The target is a sulfotransferase domain-containing protein from Alphaproteobacteria.

Target sequence: MRLLVYGMQSSGATAFAQVLAQRPGCVALVDIPNNYAAPRVTTPLDFIAKVVVTTAYPLAVHVERFRPDKIVLLLRDPRDTYASLRTKAYRHHAGLMDEKFQLLEQVFGARDQFVAVIHYEDLVARDPAVISALARLGWPIAEEYFQFRRSYDELLGSLWAAEPSLQEEMDIVFGNARGGELTARFRDKPWDAALEAQVDALCPSLLAHYRARRRAAGSP

Starting binder: MSLKEKVKETIAKLEKVKTKEELLKVLEEDVKPVVKEYSKLPGKDRGTVVNLQDIIEEAKDLDPSDLDILIEYTIVSMKSLADIDPNVKRSE

The two are predicted to dock like this:
């Protein structure tokens, strides 16, 4: 099965792809530069690729090239994602930051096209609903997957063994995922009112979705 | 020399950079002119152009511990200039 993970930069998508990449015998391309589309692959092995929301490469380009069997959308509270991304030098890589958030709003509006929509916060909490959703789509995970026993370098080695042409043809950067833990590096950021207003202007439906989720969970 | 070929040559120089002083030289002499030419093209991705312009300015105050990361982002962004046209699919 070819599985595509789609989400915003700074939403935990690389760590999520690493959890999925613990599946025995799968090949994983867990970190593609934002300006590159997911490649055509020739291996018949189970394959997980992760790409991010960019104006440079619409989802349709990834779908045409990678030909995924299934696409999973990863969401995070857009206030947390915006707060995280705005501090990074590469915030405008493959698209102006605010334009990428406007595109994320459109992606959210079209979310019925995805086999599953996973919330980062539920994944971090190991919510049984996330475990069940992944099992239903045919990519079950186990608790030990969160330990990343298949190291980042092992995943890279298996990728080059299965798709040697990618090593020569693509500059695949795995730097941010080398530390590879799902924990403290992906925790929520403090709120501020100006940030919330900006996110409301860019992602109104997605933000409303998260406000409703927080009310249902009894969070402030 | 084509603009794409200038990008490839610039990437080769960036791969050899080992110091902040070398990075600043390549950014001013090789990256900046290429970014200027790409900024004139209709439909060119504004985010990539702005990102490289920001890199050129931010590198002046670069912390030495961030050198390798900034070199990597510069190379990736330069590849974006050569490989991404908002009006042309990458499969070309």
């Amino acid at each position: 099965m070819r599985l595509l993970v789609y989400g915003m930069q700074s939403s935990g998508a690389t760590a999520f792809a690493q959890v999925l990449a613990q599946r025995p015998g799968c090949v994983a391309l867990v970190d593609i530069p934002n300006n590159y589309a997911a490649p055509r692959v020739t291996t018949p092995l189970d394959f997980i690729a992760k790409v991010v929301v960019t104006t440079a490469y619409p989802l349709a380009v990834h779908v045409e090239r990678f030909r995924p069997d299934k696409i999973v959308l990863l969401l995070r509270d857009p206030r947390d994602t915006y707060a995280s991304l705005r501090t990074k030098a590469y915030r405008h890589h493959a698209g102006l930051m605010d334009e990428k958030f406007q595109l994320l709003e459109q992606v959210f509006g079209a979310r019925d096209q995805f086999v599953a929509v996973i919330h980062y916060e539920d994944l971090v909490a190991r919510d049984p609903a996330v475990i069940s959703a992944l099992a239903r789509l045919g990519w079950p995970i186990a608790e030990e997957y969160f330990q990343f026993r298949r190291s980042y370098d092992e995943l890279l080695g298996s990728l080059w063994a299965a798709e040697p042409s990618l090593q020569e043809e693509m500059d695949i950067v795995f730097g941010n995922a080398r530390g590879g833990e799902l924990t403290a590096r992906f925790r929520d950021k403090p709120w501020d009112a100006a940030l919330e207003a900006q996110v409301d202007a860019l992602c109104p439906s997605l933000l409303a979705h998260y406000r409703a989720r927080r009310r249902a969970a009894g969070s402030p | 020399m084509s603009l794409k070929e200038k990008v490839k040559e610039t990437i080769a120089k960036l791969e050899k950079v080992k110091t902040k002083e070398e990075l600043l030289k390549v950014l001013e002499e090789d990256v900046k002119p290429v970014v200027k030419e790409y900024s004139k093209l209709p439909g060119k991705d504004r985010g990539t152009v702005v990102n490289l312009q920001d890199i050129i300015e931010e590198a002046k105050d670069l912390d030495p511990s961030d050198l390798d990361i900034l070199i990597e982002y510069t190379i990736v962004s330069m590849k974006s200039l050569a490989d991404i046209d908002p009006n042309v699919k990458r499969s070309e």

Every structure and binding outcome described here comes from computational prediction, not from measurement.

## Round 1

In a word, the prediction for G47N+N51L+R90V is worse. In the starting binder, G47 grazes the target's H92, G95 and L96, N51 rests against target H92 and H93, and R90 hydrogen-bonds to target Y57. Asparagine may crowd the space glycine leaves, while leucine and valine cannot form side-chain hydrogen bonds. The variant has no reliable pose to confirm this, and the starting binder remains the parent sequence.

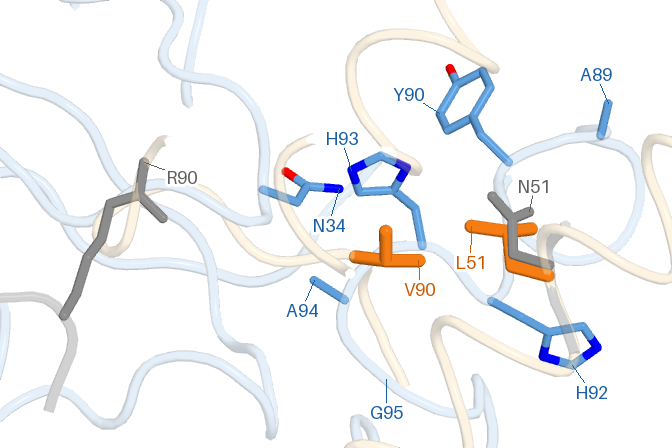
N51L and R90V, with the variant overlaid on the parent's pose, showing old side chains in gray, new ones in orange and target residues, including H92 and H93, in blue. In every panel, a dashed line is a polar contact in that particular model; the description keeps to bonds found in a majority of the models.

## Round 2

R46K+V50A+K79F has an unfavorable effect on predicted binding. The parent's R46 and K79 form salt bridges with target E99 and D171, respectively, and its V50 sits against target H92 and L96. Lysine keeps the charge at 46, but alanine offers less nonpolar surface and phenylalanine cannot pair with an acid. The variant cannot be placed reliably, so the cause stays open.

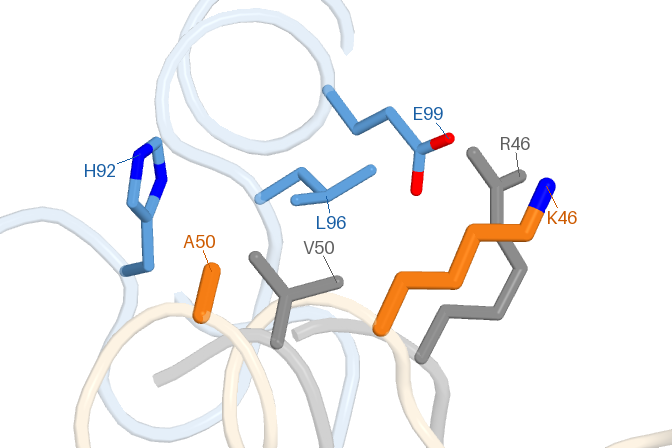
V50A and R46K beside target H92, L96 and E99.

## Round 3

Here's the takeaway for D45L+R46Y+G47H: modelled binding deteriorates. These positions lie where a binder loop enters helix 3, with D45 just brushing target T55, A94 and G95. Tyrosine gives up the charge that pairs with target E99, and histidine adds bulk close to the target. Either could hurt, though the new contacts are uncertain.

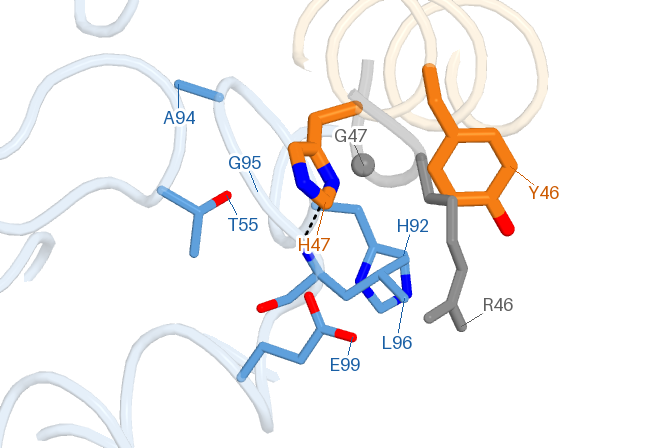
G47H and R46Y with target H92, G95, L96 and E99.

## Round 4

The binder is changed by D45E+D83Y+D85Y, and what follows is a predicted enhancement of binding. The binder's E45 now lies against target A94 and hydrogen-bonds to the backbone of G95, suggesting that one extra methylene supplies the reach aspartate lacked. On helix 4, position 83 trades a faint contact with target Y57 for packing on the nonpolar target I172, while Y85 finds no lasting partner.

Elsewhere, binder T48 gains a hydrogen bond to the target's A94 backbone, binder S80 takes over from S77 in bonding to target H93, and binder R46 leaves target L96. No single replacement can claim the gain, and all three enter the parent sequence.

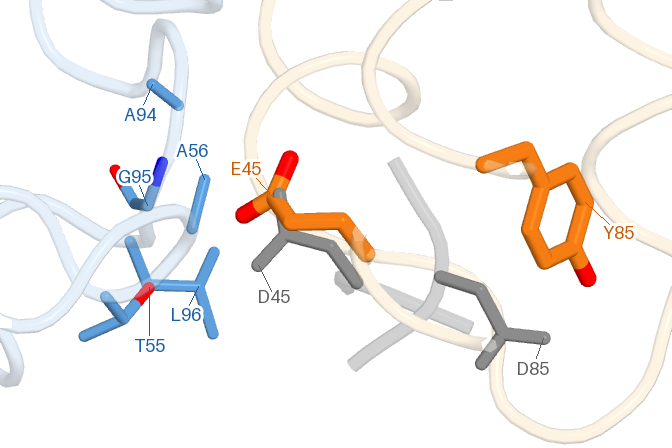
D45E and D85Y, with target A94, G95 and L96 among the residues drawn.

## Round 5

With E45P+I69K+Y83D present, the binder's hold is expected to loosen greatly. Proline cannot reproduce glutamate's hydrogen bonding near target G95 and also constrains the binder's loop. Aspartate is a poor substitute for a ring against target I172, while binder I69 has no regular target contact to lose. Without a dependable pose, these remain inferences.

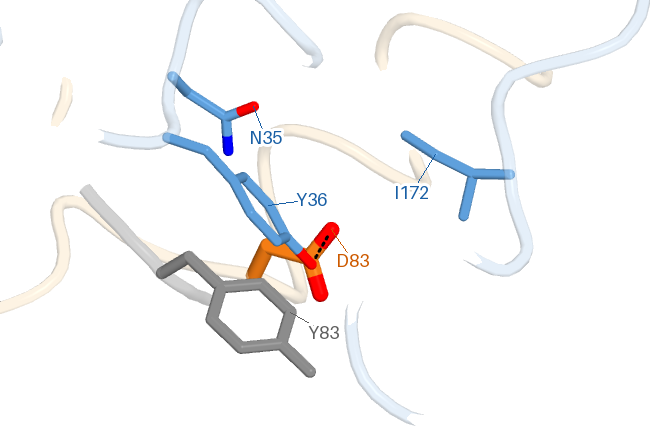
Y83D with target N35, Y36 and I172.

## Round 6

Summed up in a word, V76I+K79Y+I84S is computed to be worse. In the current parent, V76 touches target F174, I84 touches target A56, and K79 hydrogen-bonds to the backbone of target D171 and I172. Enlarging the valine, exchanging the lysine for a ring and shrinking the isoleucine could each disturb helix 4's fit, but the variant's placement is unresolved.

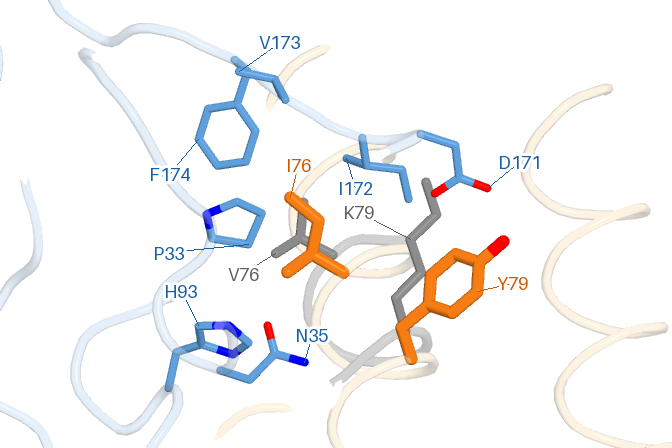
K79Y and V76I near target D171, I172 and F174.

## Round 7

For N51Q+I71E+P86Y, the predicted effect on binding is strongly favorable. The binder's N51 lay against target H92 and H93. Q51 keeps those contacts, reaches target A89 and Y90, and hydrogen-bonds to the backbone of R91, H92 and H93, so a longer amide seems well suited to this loop. Binder P86 had no stable contact, whereas Y86 packs against target M170 and I172 and hydrogen-bonds to the backbone of D171 and I172. Position 71 stays out of contact.

The binder also shifts, bringing V76 onto target A89 and Y90 and its Y85 onto target I172. Binder T48 loses its hydrogen bond, and Y73 leaves target Y90 and F174. Q51 and Y86 are both plausible contributors, and all three replacements join the parent sequence.

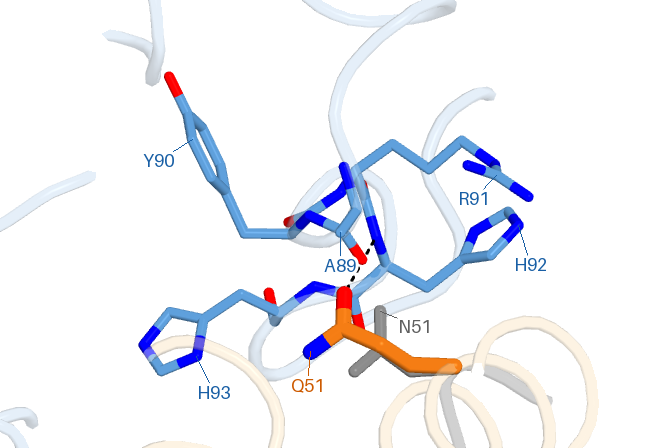
N51Q beside the target loop from A89 to H93.

## Round 8

The takeaway for E28D+E45P+Y83D is that predicted binding deteriorates sharply. Binder E28, on helix 2, has no persistent target contact, but E45 holds target A94 and G95, and Y83 now leans on target Y57. No trustworthy pose emerges. Round 5 shares E45P+Y83D, which casts suspicion on that pair without separating them.

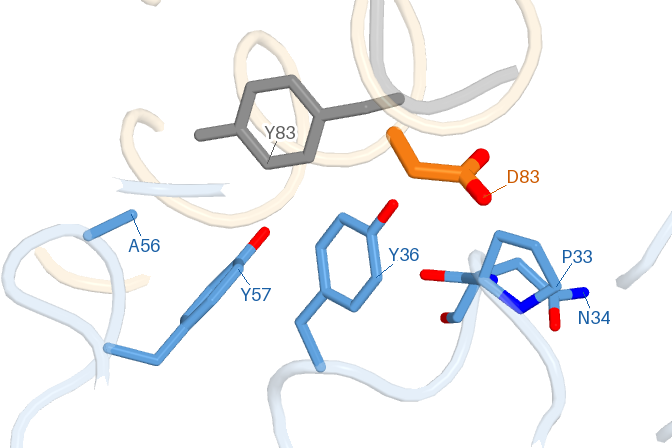
Y83D overlaid on the parent's pose, with target Y36, A56 and Y57.

## Round 9

E45P+M78E+K79R changes the binder, and severe impairment of modelled binding follows. P45 loses the contacts with target A94 and G95. E78 gives up methionine's packing against target F174, an aromatic surface ill suited to a charge, and R79 only skims target N176, to which lysine hydrogen-bonded. Although binder Q51 gains a bond to target H93, Y86 loses its backbone bonds and its packing on target I172, so the disturbance extends beyond the replaced positions.

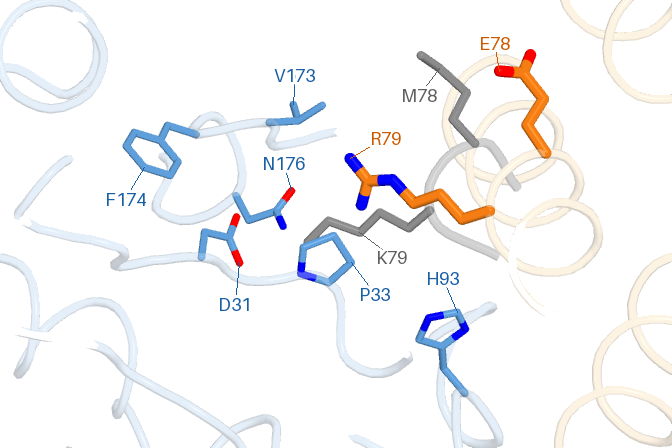
K79R and M78E with target V173, F174 and N176.

## Round 10

Given Q51R+D54N+I75Y, the binder's predicted grip loosens markedly. Arginine may fit poorly where glutamine bonds to the target backbone, and it brings positive charge near target R91 just as D54N removes a salt-bridge partner of that residue. Binder I75 has no steady partner on the target. The variant's own contacts are too uncertain to test this reading.

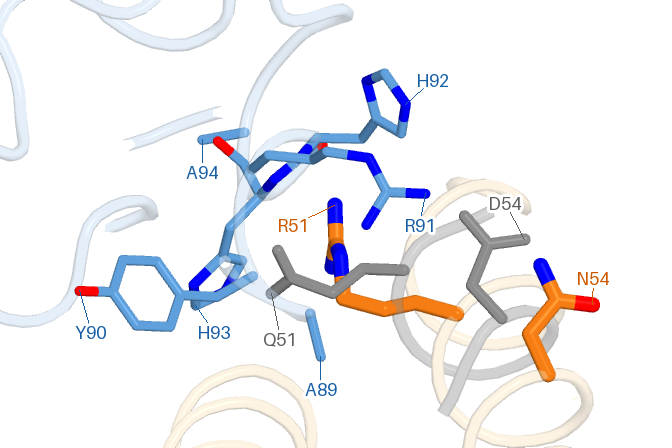
Q51R and D54N near target R91, H92 and H93.

## Round 11

One word for K4A+K44Y+Y83D, as predicted, is neutral. Binder positions 4 and 44 make no lasting target contact before or after, and position 83 swaps target Y57 for N35. Tyrosine therefore looks dispensable here, which points to E45P as the likelier problem in round 8. The parent sequence stays as it is, keeping Y83.

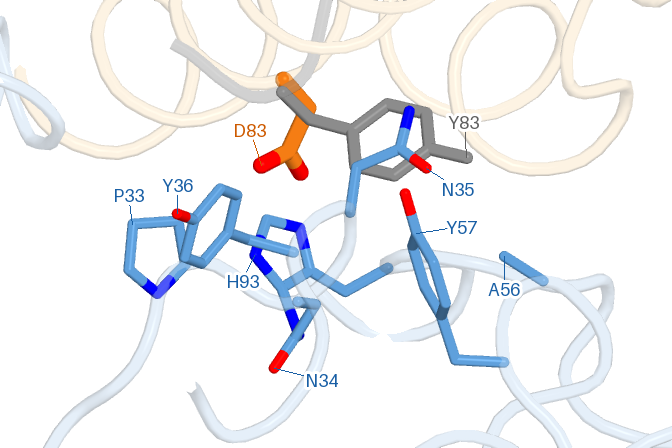
Y83D with target N35, Y36 and Y57.

## Round 12

The computed effect of V50T+Y83S+R90V is strongly unfavorable for binding. Binder T50 still meets target H92 and L96, though with a more polar surface, and S83 leaves target Y57 to bond with the N35 backbone. V90 loses arginine's hydrogen bond to target Y57, and any relief from repulsion near target R65 evidently fails to compensate.

The pose moves, restoring some contacts of binder T48 and Y73 but costing V76 its contact with target A89, Y85 its packing on target I172 and Y86 its bond to target D171. Releasing Y57 from both positions may permit this shift.

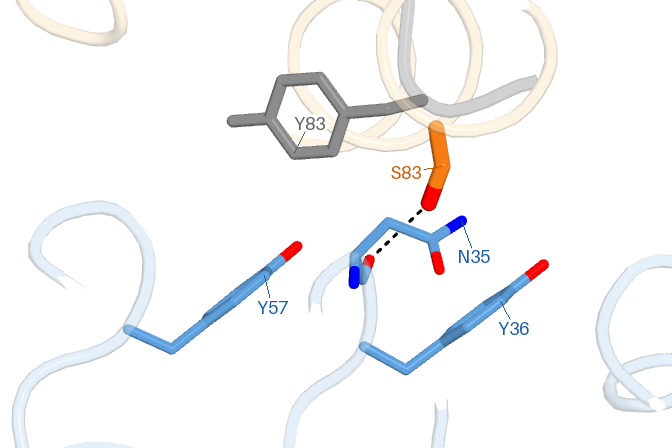
Y83S, with the old binder overlaid on the new pose, near target N35, Y36 and Y57.

## Round 13

Here's the upshot of E15L+E58H+E72K: expected binding falls steeply. Binder H58 loses the salt bridge to target R91, K72 loses a hydrogen bond to the target's A89 backbone, and position 15 remains out of contact. New packing of binder E45 on target A56 and binder Y86 on target Y36 does not make up the difference. A target loop carrying K88 and R91 probably prefers acidic neighbors.

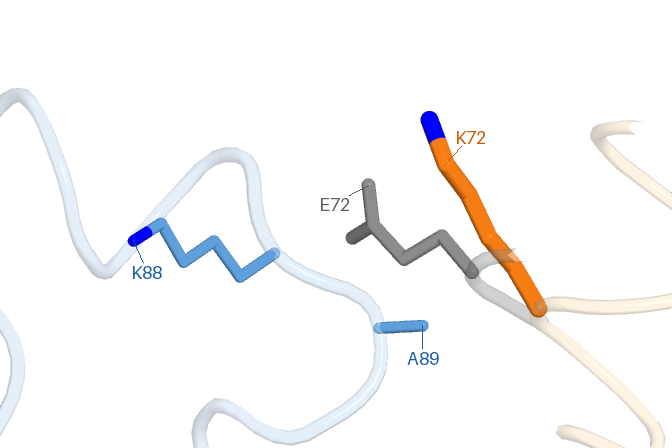
E72K beside target K88 and A89.

## Round 14

After the binder takes on E45L+I55Y+I75K, a large impairment of binding is predicted. Leucine lacks the polar tip that glutamate offers near target G95, and tyrosine may be too bulky where binder I55 meets target A89. I75K might affect the binder's own packing. With no credible pose, these possibilities cannot be separated.

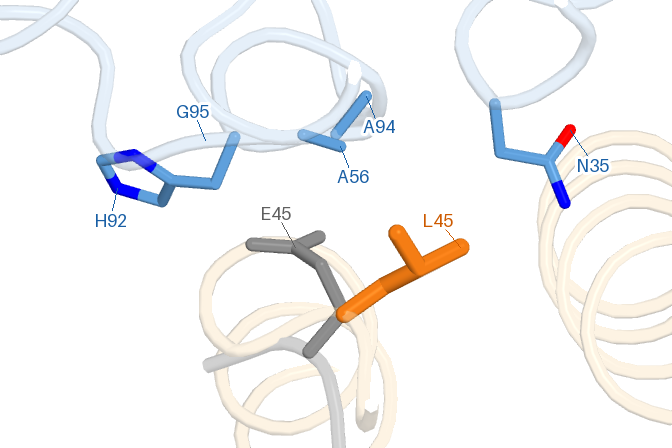
E45L with target A56, A94 and G95.

## Round 15

With T48W+Q51V+A82L in place, the modelled hold on the target weakens greatly. Valine lacks the reach and amide of binder Q51. Tryptophan adds bulk where T48 lightly touches target H92 and A94, and leucine may overfill the spot where A82 meets target I172 and F174. The variant's position is uncertain, so crowding is only a hypothesis.

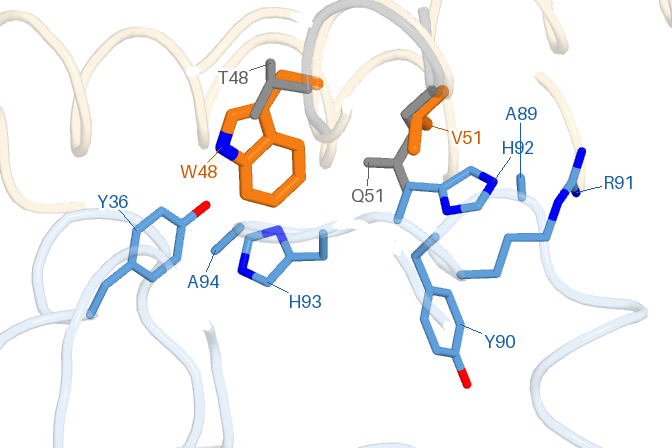
Q51V and T48W overlaid on the parent's pose, with target residues A89 to A94.

## The resulting design

The best design is the parent sequence from round 7, carrying D45E+N51Q+I71E+D83Y+D85Y+P86Y. It is predicted to bind far better than the start, with a confidently modelled interface.

Final binder: MSLKEKVKETIAKLEKVKTKEELLKVLEEDVKPVVKEYSKLPGKERGTVVQLQDIIEEAKDLDPSDLDILEEYTIVSMKSLAYIYYNVKRSE

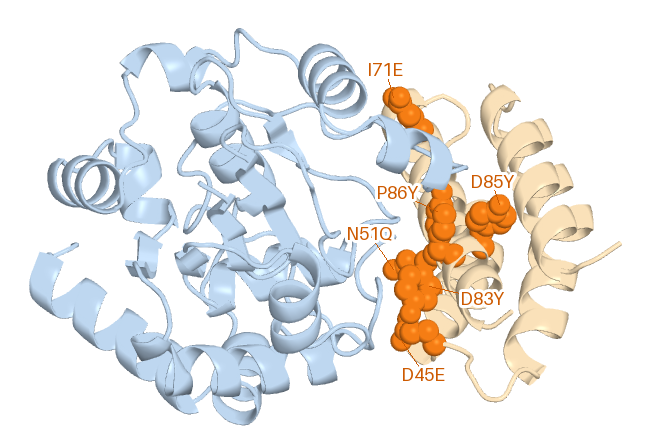
The whole final complex, with the target pale blue, the binder pale orange and side chains that differ from the start as orange spheres.

The predictions favor a binder that grips two target loops, although the replacements came in groups and individual roles are inferred. Along target K88 to L96, they favor glutamine at binder position 51 and glutamate at 45 and 72 for backbone hydrogen bonds, acids at 54 and 58 for target R91, and compact nonpolar side chains at 50, 55 and 76. Nearby, binder R46 pairs with target E99.

Along target M170 to N176, they favor tyrosines at binder positions 85 and 86, which combine packing with hydrogen bonding, plus methionine at 78, a small residue at 82 and lysines at 79 and 89. Binder R90 adds a bond to target Y57, while position 83 appears more tolerant.

Designs fare worse in the predictions when they include proline or leucine at 45, lose the amide at 51, remove the acids facing the target's basic loop, or put charge or extra bulk against target I172 and F174.